The target is a bacterial MerR family transcriptional regulator.

Target sequence: MRGEHSIPAEIIDDSFELSLLELCRCCAVRAEVVIGMVDEGVIEPRGRSEADWRFDGLMLRRVEIALKLQRDLRINLAGAALALDLMDELARLREKLHRLGDDAC

Starting minibinder sequence: SEEEEERRRRELARELRDLIIDEFEDPNFKRVFIFIFPFNMKLYGEPVEFSFDELEEMSPDELLDRAFPKMNPEVLEIFIRAKSRYLERRRRQ

Predicted structure:
Amino acid sequence: MRGEHSIPAEIIDDSFELSLLELCRCCAVRAEVVIGMVDEGVIEPRGRSEADWRFDGLMLRRVEIALKLQRDLRINLAGAALALDLMDELARLREKLHRLGDDAC
Amino acid sequence: SEEEEERRRRELARELRDLIIDEFEDPNFKRVFIFIFPFNMKLYGEPVEFSFDELEEMSPDELLDRAFPKMNPEVLEIFIRAKSRYLERRRRQ
Repeated sequence: MRGEHSIPAEIIDDSFELSLLELCRCCAVRAEVVIGMVDEGVIEPRGRSEADWRFDGLMLRRVEIALKLQRDLRINLAGAALALDLMDELARLREKLHRLGDDAC
Repeated sequence: SEEEEERRRRELARELRDLIIDEFEDPNFKRVFIFIFPFNMKLYGEPVEFSFDELEEMSPDELLDRAFPKMNPEVLEIFIRAKSRYLERRRRQ
């Protein structure tokens, strides 16, 4: 269930917004690759459909990381999605531990 | 309590063993795990002792005995949750 995060009513003030076609050009991939990443939850663009999708710089970097993981580790898209999920969770854990247990920083 | 923490640790160790034994036949899962997991052992200051290629060649028993001697319970819990999502994706293929 994904009802916890709705699309904000206001536009995020980020001057870096790409359409699907623009993102594909930046990453040198075909649209089906990016669409697959949306389907697998690697990225979650704003917009109701492919024609309206908008991607920011964080999503661009995430696509680049997913492509690199697939290439370097010789894994499929589901594997890359797994890796990104783990990286996200571990980054949150590291931040949590830094705040809670850092007496000697 | 110490008894509750020890019970929790034993449960998590069992879950790690099950994760490795059950899922490391899938090369996509194994490669992600051996890439990510040793990197995060550094949360406790332990060095990465083995290369990716060395880890990929290890059997599940070798991995449990030699590569993953300790596990932060919170890290393991993260892997268990991610495993569930991964299996759902794999089942849809």

All structures and binding effects described here are computed predictions that only experiments could confirm.

## Step 1: Positions 52 and 86

The starting design is the first reference, and it receives p.Phe52Leu + p.Tyr86Leu. Binder Phe52 rests against target Leu73, and binder Tyr86 against target Ala78 and Leu82. Predicted affinity decreases sharply. The binder's new Leu86 keeps both partners, but its Leu52 has no lasting contact. Uncovering target Leu73 may be costly, though the two effects cannot be separated.

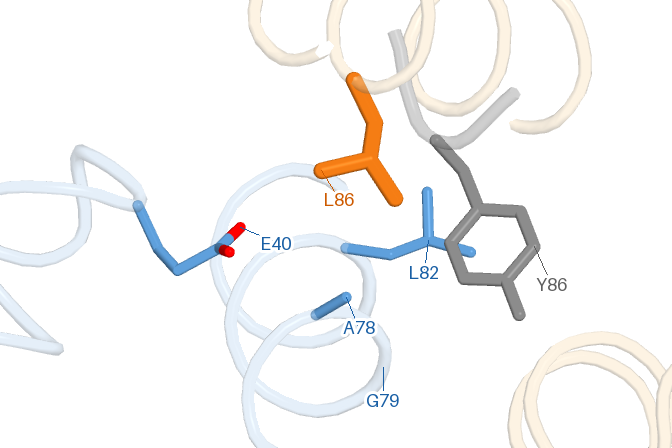
Binder p.Tyr86Leu, with the old side chain in gray, the new one in orange, and target Glu40, Ala78, Gly79 and Leu82 in blue. Each close-up shows one of several predicted models, with close polar atoms joined by dashes; only those that persist from model to model count as bonds in the text.

## Step 2: Positions 31 and 79

In p.Arg31Lys + p.Phe79Arg, the outgoing arginine touches target Ile75 and hydrogen-bonds to the backbone of neighboring Arg74, while the phenylalanine meets target Leu86. The variant comes out far behind in the prediction. It docks differently, with binder Arg79 beside target Asp13 and Phe16. A charge facing a hydrophobic surface may disfavor the original arrangement.

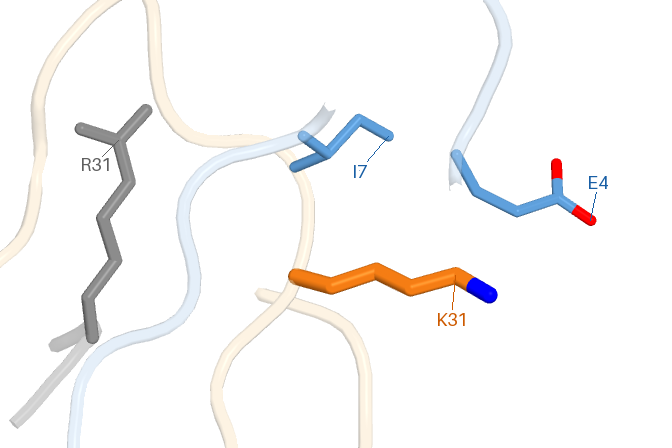
Binder p.Arg31Lys near target Glu4 and Ile7, with the old binder overlaid on the new pose.

## Step 3: Positions 28 and 43

Next is p.Asn28Gln + p.Leu43Ala. Binder Asn28 contacts target loop residues Ile75 and Asn76, and binder Leu43 leans on target Arg94. The pair is expected to reduce affinity. Glutamine preserves the loop contacts, whereas alanine only grazes target Leu97, so the shortened side chain is the likelier cause.

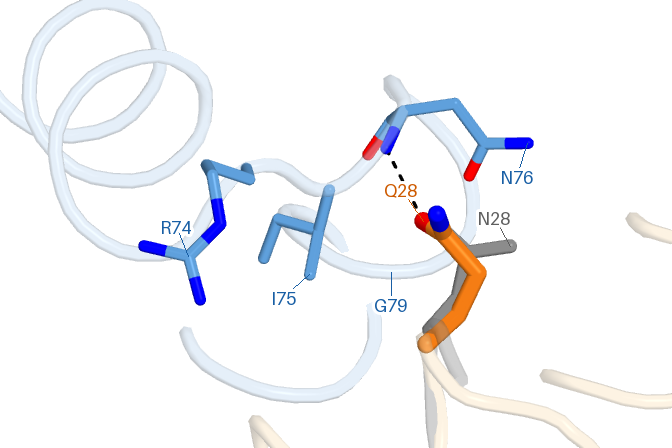
Binder p.Asn28Gln beside target Arg74, Ile75 and Asn76.

## Step 4: Positions 36 and 86

The substitutions p.Ile36Ala + p.Tyr86Phe replace an isoleucine lying on target Leu86 and Met87 and the tyrosine on target Ala78 and Leu82. They are predicted to destabilize the complex considerably. Phenylalanine keeps the tyrosine's partners, but alanine hardly reaches the target, probably leaving a gap in the hydrophobic center of the interface.

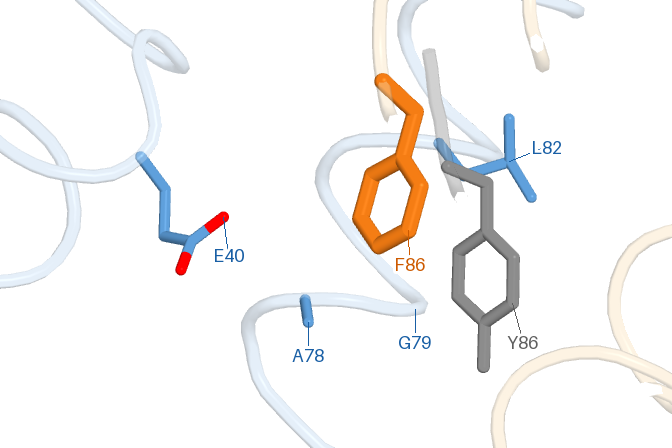
Binder p.Tyr86Phe with target Glu40, Ala78 and Leu82.

## Step 5: Positions 39 and 72

Neither residue replaced in p.Phe39Tyr + p.Asn72Met touches the target consistently; the first sits in binder helix 2, the second in a loop. Predicted affinity increases, and this variant becomes the reference. The tyrosine meets target Met87, as does binder Phe35, and the methionine reaches target Leu97. Broader hydrophobic coverage plausibly helps, although neither substitution can be credited alone.

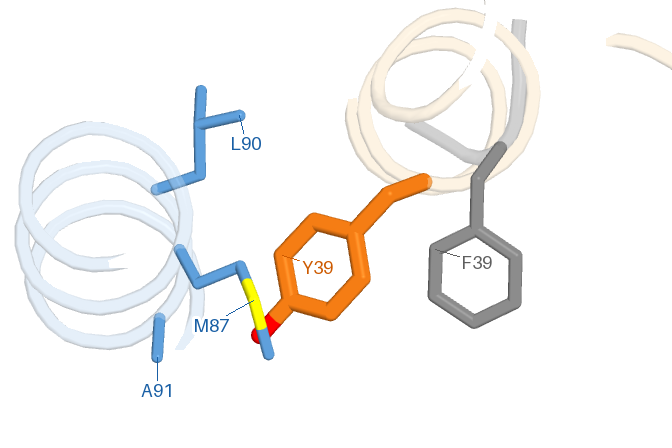
Binder p.Phe39Tyr near target Met87, Leu90 and Ala91.

## Step 6: Positions 35 and 43

The new reference receives p.Phe35Leu + p.Leu43Arg. Binder Phe35 covers target Leu69, Leu73 and Met87, and binder Leu43 lies along target Leu93 and Arg94. The result is far inferior by the score. The new leucine trades target Leu69 for Ala83, and the arginine leaves both former partners for target Cys105. Packing probably suffers at both sites.

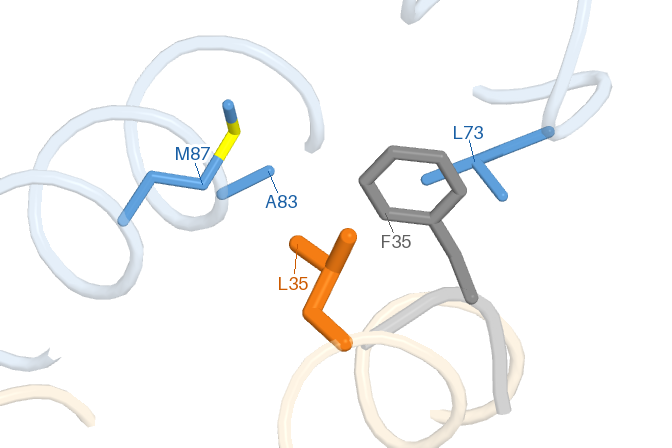
Binder p.Phe35Leu with target Leu73, Ala83 and Met87, the old binder superimposed on the new pose.

## Step 7: Positions 74 and 78

In binder helix 5, p.Glu74Ser + p.Ile78Arg changes two residues that touch target Leu93, the isoleucine also meeting target Glu89. Predicted affinity decreases. Serine keeps its contact, while arginine forms a salt bridge with target Glu89 but misses Leu93. The new charge pair may not repay the lost nonpolar packing.

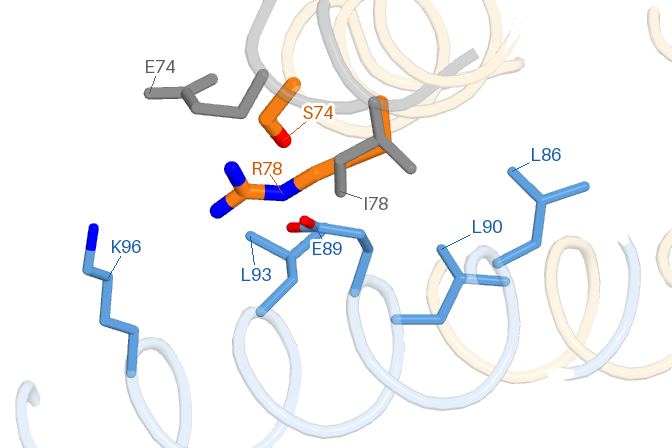
Binder p.Glu74Ser + p.Ile78Arg facing target Glu89, Leu93 and Lys96.

## Step 8: Positions 35 and 45

With p.Phe35Tyr + p.Gly45Leu, the ring on target Leu69, Leu73 and Met87 gains a hydroxyl, and a loop glycine with no regular target partner gains a side chain. This is expected to reduce affinity greatly. The binder cannot be placed reliably, so contacts offer no explanation. A buried hydroxyl or a strained loop could each contribute.

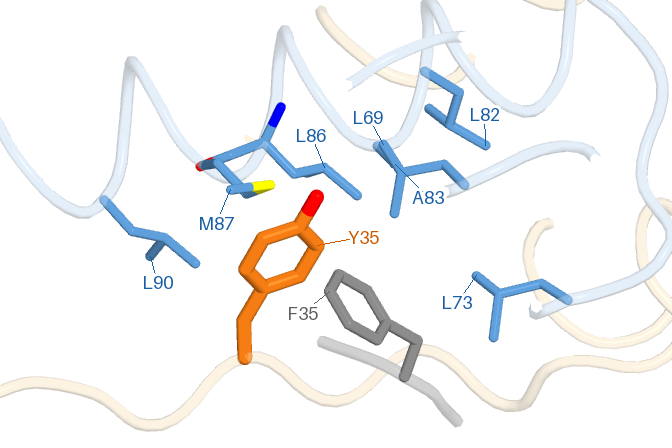
Binder p.Phe35Tyr overlaid on the reference pose, near target Leu69, Leu73 and Met87.

## Step 9: Positions 28 and 45

The pair p.Asn28Gln + p.Gly45Leu alters the asparagine on target Ile75 and Asn76, along with the same noncontacting glycine. Predicted affinity decreases steeply. Glutamine again holds its contacts and leucine adds none, while binder Arg31, Phe35 and Ile36 each lose some packing. The substitution shared with step 8 suggests that the loop needs glycine's backbone freedom, though this is not isolated.

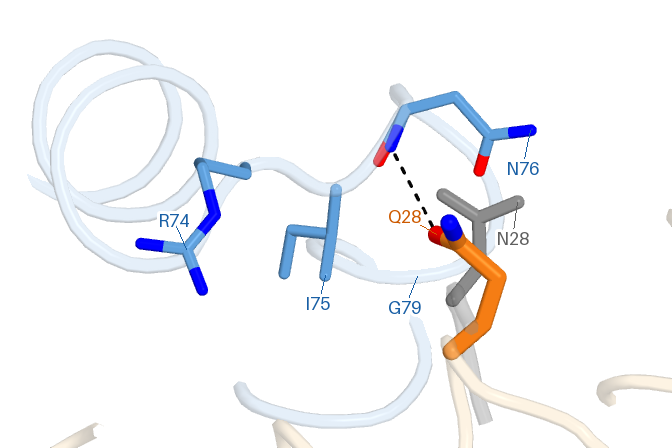
Binder p.Asn28Gln against target Ile75, Asn76 and Gly79.

## Step 10: Positions 31 and 89

Two arginines change in p.Arg31Gln + p.Arg89His. The first contacts target Arg74 and Ile75; the second forms salt bridges with target Glu40 and Asp85. The variant comes out behind in the prediction. Glutamine moves its hydrogen bond to the backbone of target Leu73, and histidine hydrogen-bonds to target Glu40. Both salt bridges vanish, a plausible cost of using mostly neutral histidine beside an acidic patch.

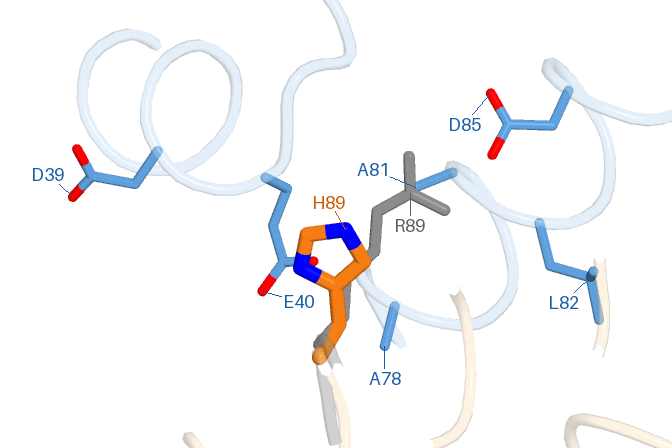
Binder p.Arg89His with target Glu40, Ala81 and Asp85.

## Step 11: Positions 29 and 35

In p.Phe29Leu + p.Phe35Tyr, the first ring replaced sits on target Leu82 and the second on target Leu69, Leu73 and Met87. The changes are predicted to destabilize the complex. Leucine only brushes target Leu82, and tyrosine keeps the two target leucines but loses Met87. Thinner packing and added polarity may both matter. Since tyrosine can dock here, the loop substitution looks more suspect in step 8.

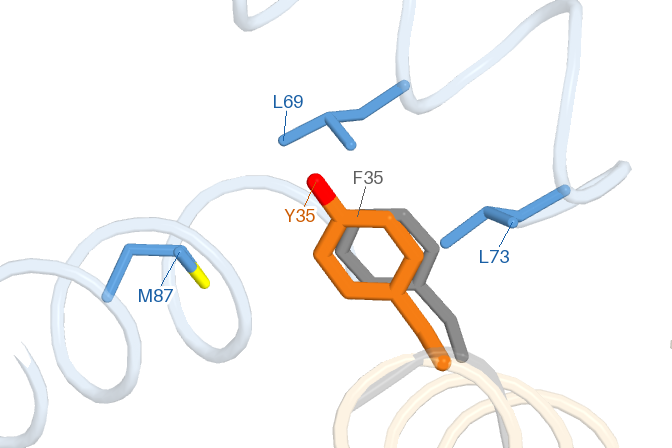
Binder p.Phe35Tyr among target Leu69, Leu73 and Met87.

## Step 12: Positions 35 and 40

The substitutions p.Phe35Asp + p.Asn40Met replace that same ring on target Leu69, Leu73 and Met87, plus an asparagine that just skims target Leu90. The design is far inferior by the score. Methionine settles against target Leu90, but aspartate retains only target Leu73. A short, charged side chain on this greasy patch probably outweighs any gain.

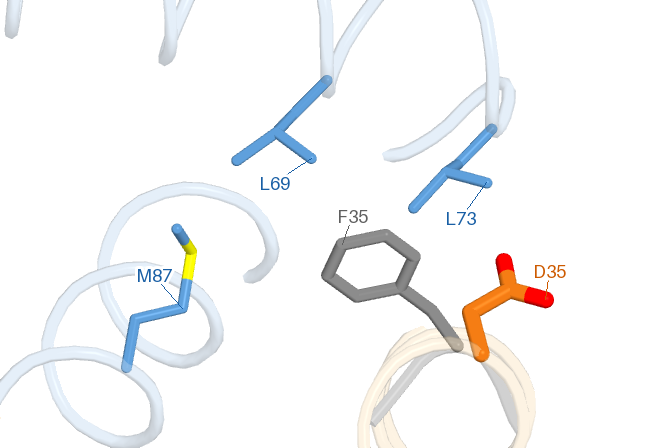
Binder p.Phe35Asp facing target Leu69, Leu73 and Met87.

## Step 13: Positions 32 and 85

Next comes p.Val32Tyr + p.Arg85His. Binder Val32 nestles against target Gly79, Leu82 and Ala83, and binder Arg85 pairs with target Asp85. Predicted affinity decreases sharply, and no dependable docking emerges. With no contacts to inspect, the reasons are guesses: tyrosine may be too large for the valine's space, and histidine may forfeit the salt bridge.

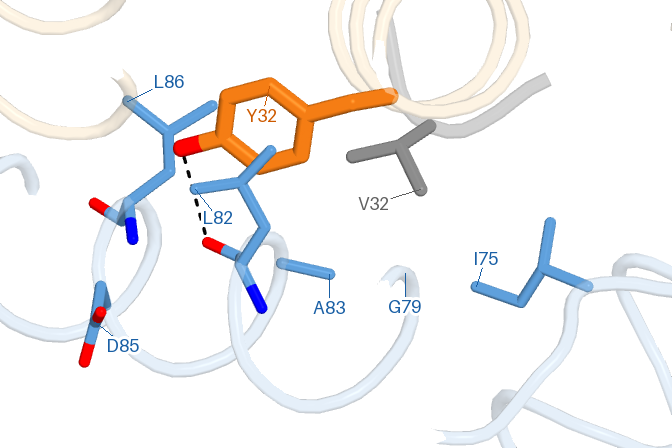
Binder p.Val32Tyr with target Gly79, Leu82 and Ala83.

## Step 14: Positions 40 and 86

With p.Asn40Tyr + p.Tyr86Phe, the changes fall on the asparagine skimming target Leu90 and the tyrosine on target Ala78 and Leu82. The pair is expected to enhance affinity, and both are carried into the reference. Binder Tyr40 lies against target Leu90 and Leu93 and hydrogen-bonds to the target backbone at Leu86 and Leu90. Binder Leu43 and Tyr44 now reach target Leu97, while the phenylalanine keeps its predecessor's partners. Fuller coverage of the target helix is a likely benefit, but either substitution could contribute.

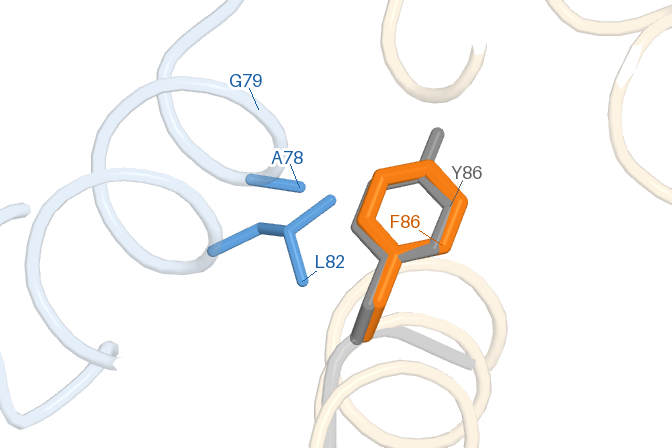
Binder p.Tyr86Phe beside target Ala78, Gly79 and Leu82.

## Step 15: Positions 39 and 43

This reference receives p.Tyr39Met + p.Leu43Gln. Binder Tyr39 now touches target Leu90, and binder Leu43 spans target Leu90, Leu93, Arg94 and Leu97. The prediction puts the variant behind. Methionine preserves the tyrosine's contact, but glutamine keeps only target Arg94. As with alanine and arginine earlier, the result suggests that binder position 43 needs a sizable nonpolar side chain.

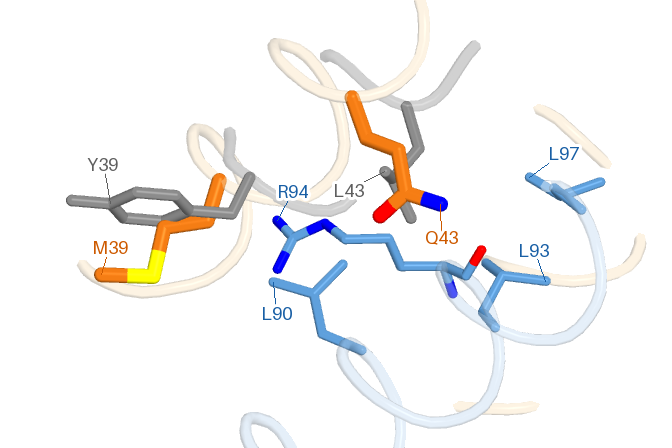
Binder p.Tyr39Met + p.Leu43Gln along target Leu90, Leu93, Arg94 and Leu97.

## Step 16: Positions 35 and 75

In p.Phe35Arg + p.Val75Tyr, the outgoing phenylalanine covers target Leu69 and Leu73, and the valine lightly touches target Leu93. These substitutions are predicted to destabilize the complex severely. The binder's placement is too uncertain to read contacts from. Charge on the leucine patch is a reasonable suspect, as is crowding by the tyrosine.

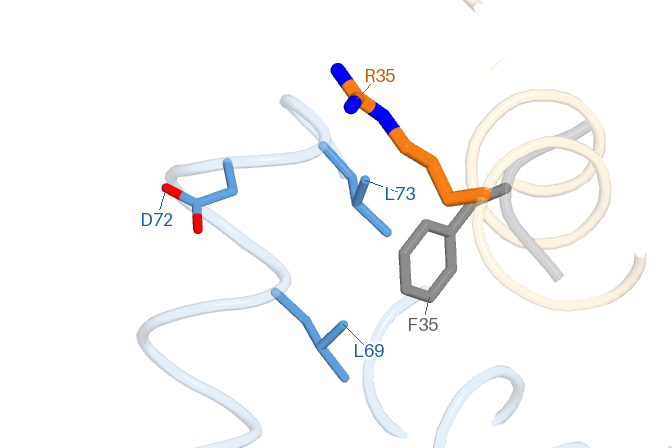
Binder p.Phe35Arg near target Leu69, Asp72 and Leu73.

## Step 17: Positions 44 and 79

Two aromatic residues change in p.Tyr44Trp + p.Phe79Tyr: one on target Leu93 and Leu97, the other on target Leu86. Predicted affinity decreases. Tryptophan loses target Leu97, while the new tyrosine retains its partner. Farther off, binder Arg89 loses its salt bridge to target Glu40. The larger side chains may disturb the fit across the interface.

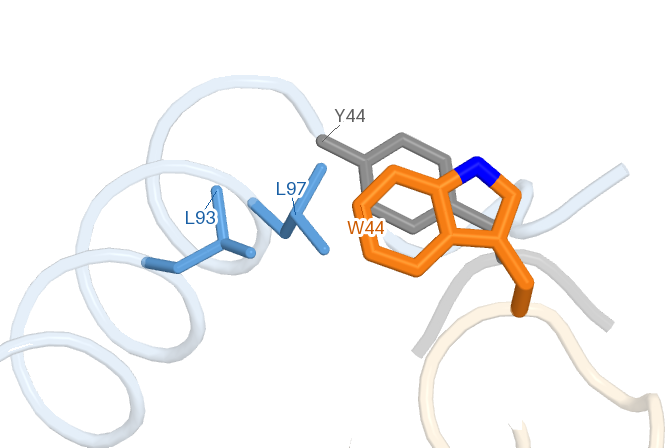
Binder p.Tyr44Trp with target Leu93 and Leu97.

## Step 18: Positions 56 and 86

The pair p.Glu56Arg + p.Phe86Tyr changes a glutamate salt-bridged to target Arg74 and returns the hydroxyl to the ring on target Ala78 and Leu82. The variant is inferior by the score. Tyrosine keeps the ring's contacts, but arginine finds no stable partner, and binder Phe52 slips off target Leu73. Charge reversal beside target Arg74 is the more evident explanation, though the hydroxyl may also count.

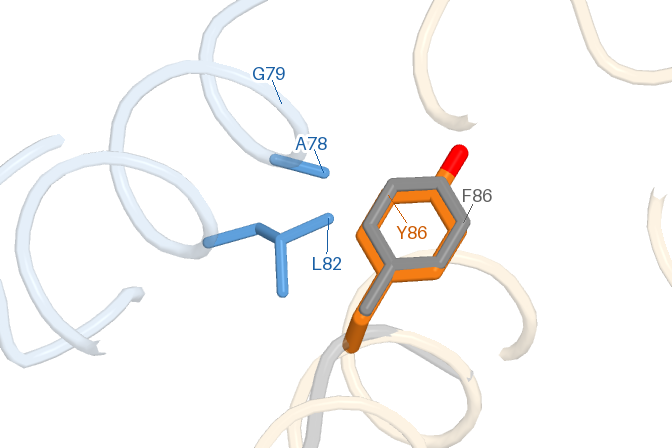
Binder p.Phe86Tyr next to target Ala78, Gly79 and Leu82.

## What the predictions favor

The best design overall comes from step 14. It carries p.Phe39Tyr + p.Asn40Tyr + p.Asn72Met + p.Tyr86Phe, comes out ahead of the starting design in the prediction, and has a confidently modelled interface.

Final binder sequence: SEEEEERRRRELARELRDLIIDEFEDPNFKRVFIFIFPYYMKLYGEPVEFSFDELEEMSPDELLDRAFPKMMPEVLEIFIRAKSRFLERRRRQ

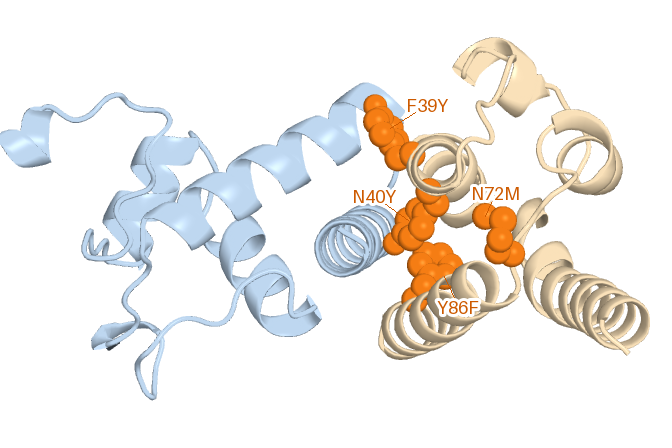
The final complex, with the target in pale blue, the binder in pale orange, and side chains that differ from the start as orange spheres.

The predictions favor broad nonpolar coverage of this target's leucine-rich helices, although paired substitutions make each positional preference an inference. Binder helix 2 supplies most of it: compact Val32, aromatic Phe29 and Phe35, and aliphatic Ile36 and Leu43. Its Tyr39, Tyr40 and Tyr44 extend the surface over target Leu90, Leu93 and Leu97. From binder helix 5, Phe79 covers target Leu86, and binder Phe86 covers target Ala78 and Leu82. Binder Met72 is retained but ends with no steady contact.

At the rim, the predictions favor complementary polar groups. Binder Asn28 and Arg31 hydrogen-bond to the target's loop backbone, binder Glu56 pairs with target Arg74, and binder Arg85 and Arg89 meet the acidic patch of target Asp85 and Glu40.

They disfavor shrinking the binder's hydrophobic anchors, adding charge at its positions 35, 43, 78 or 79, and removing its rim salt bridges. A bulky ring in place of binder Val32 and a leucine in place of its loop Gly45 also look best avoided.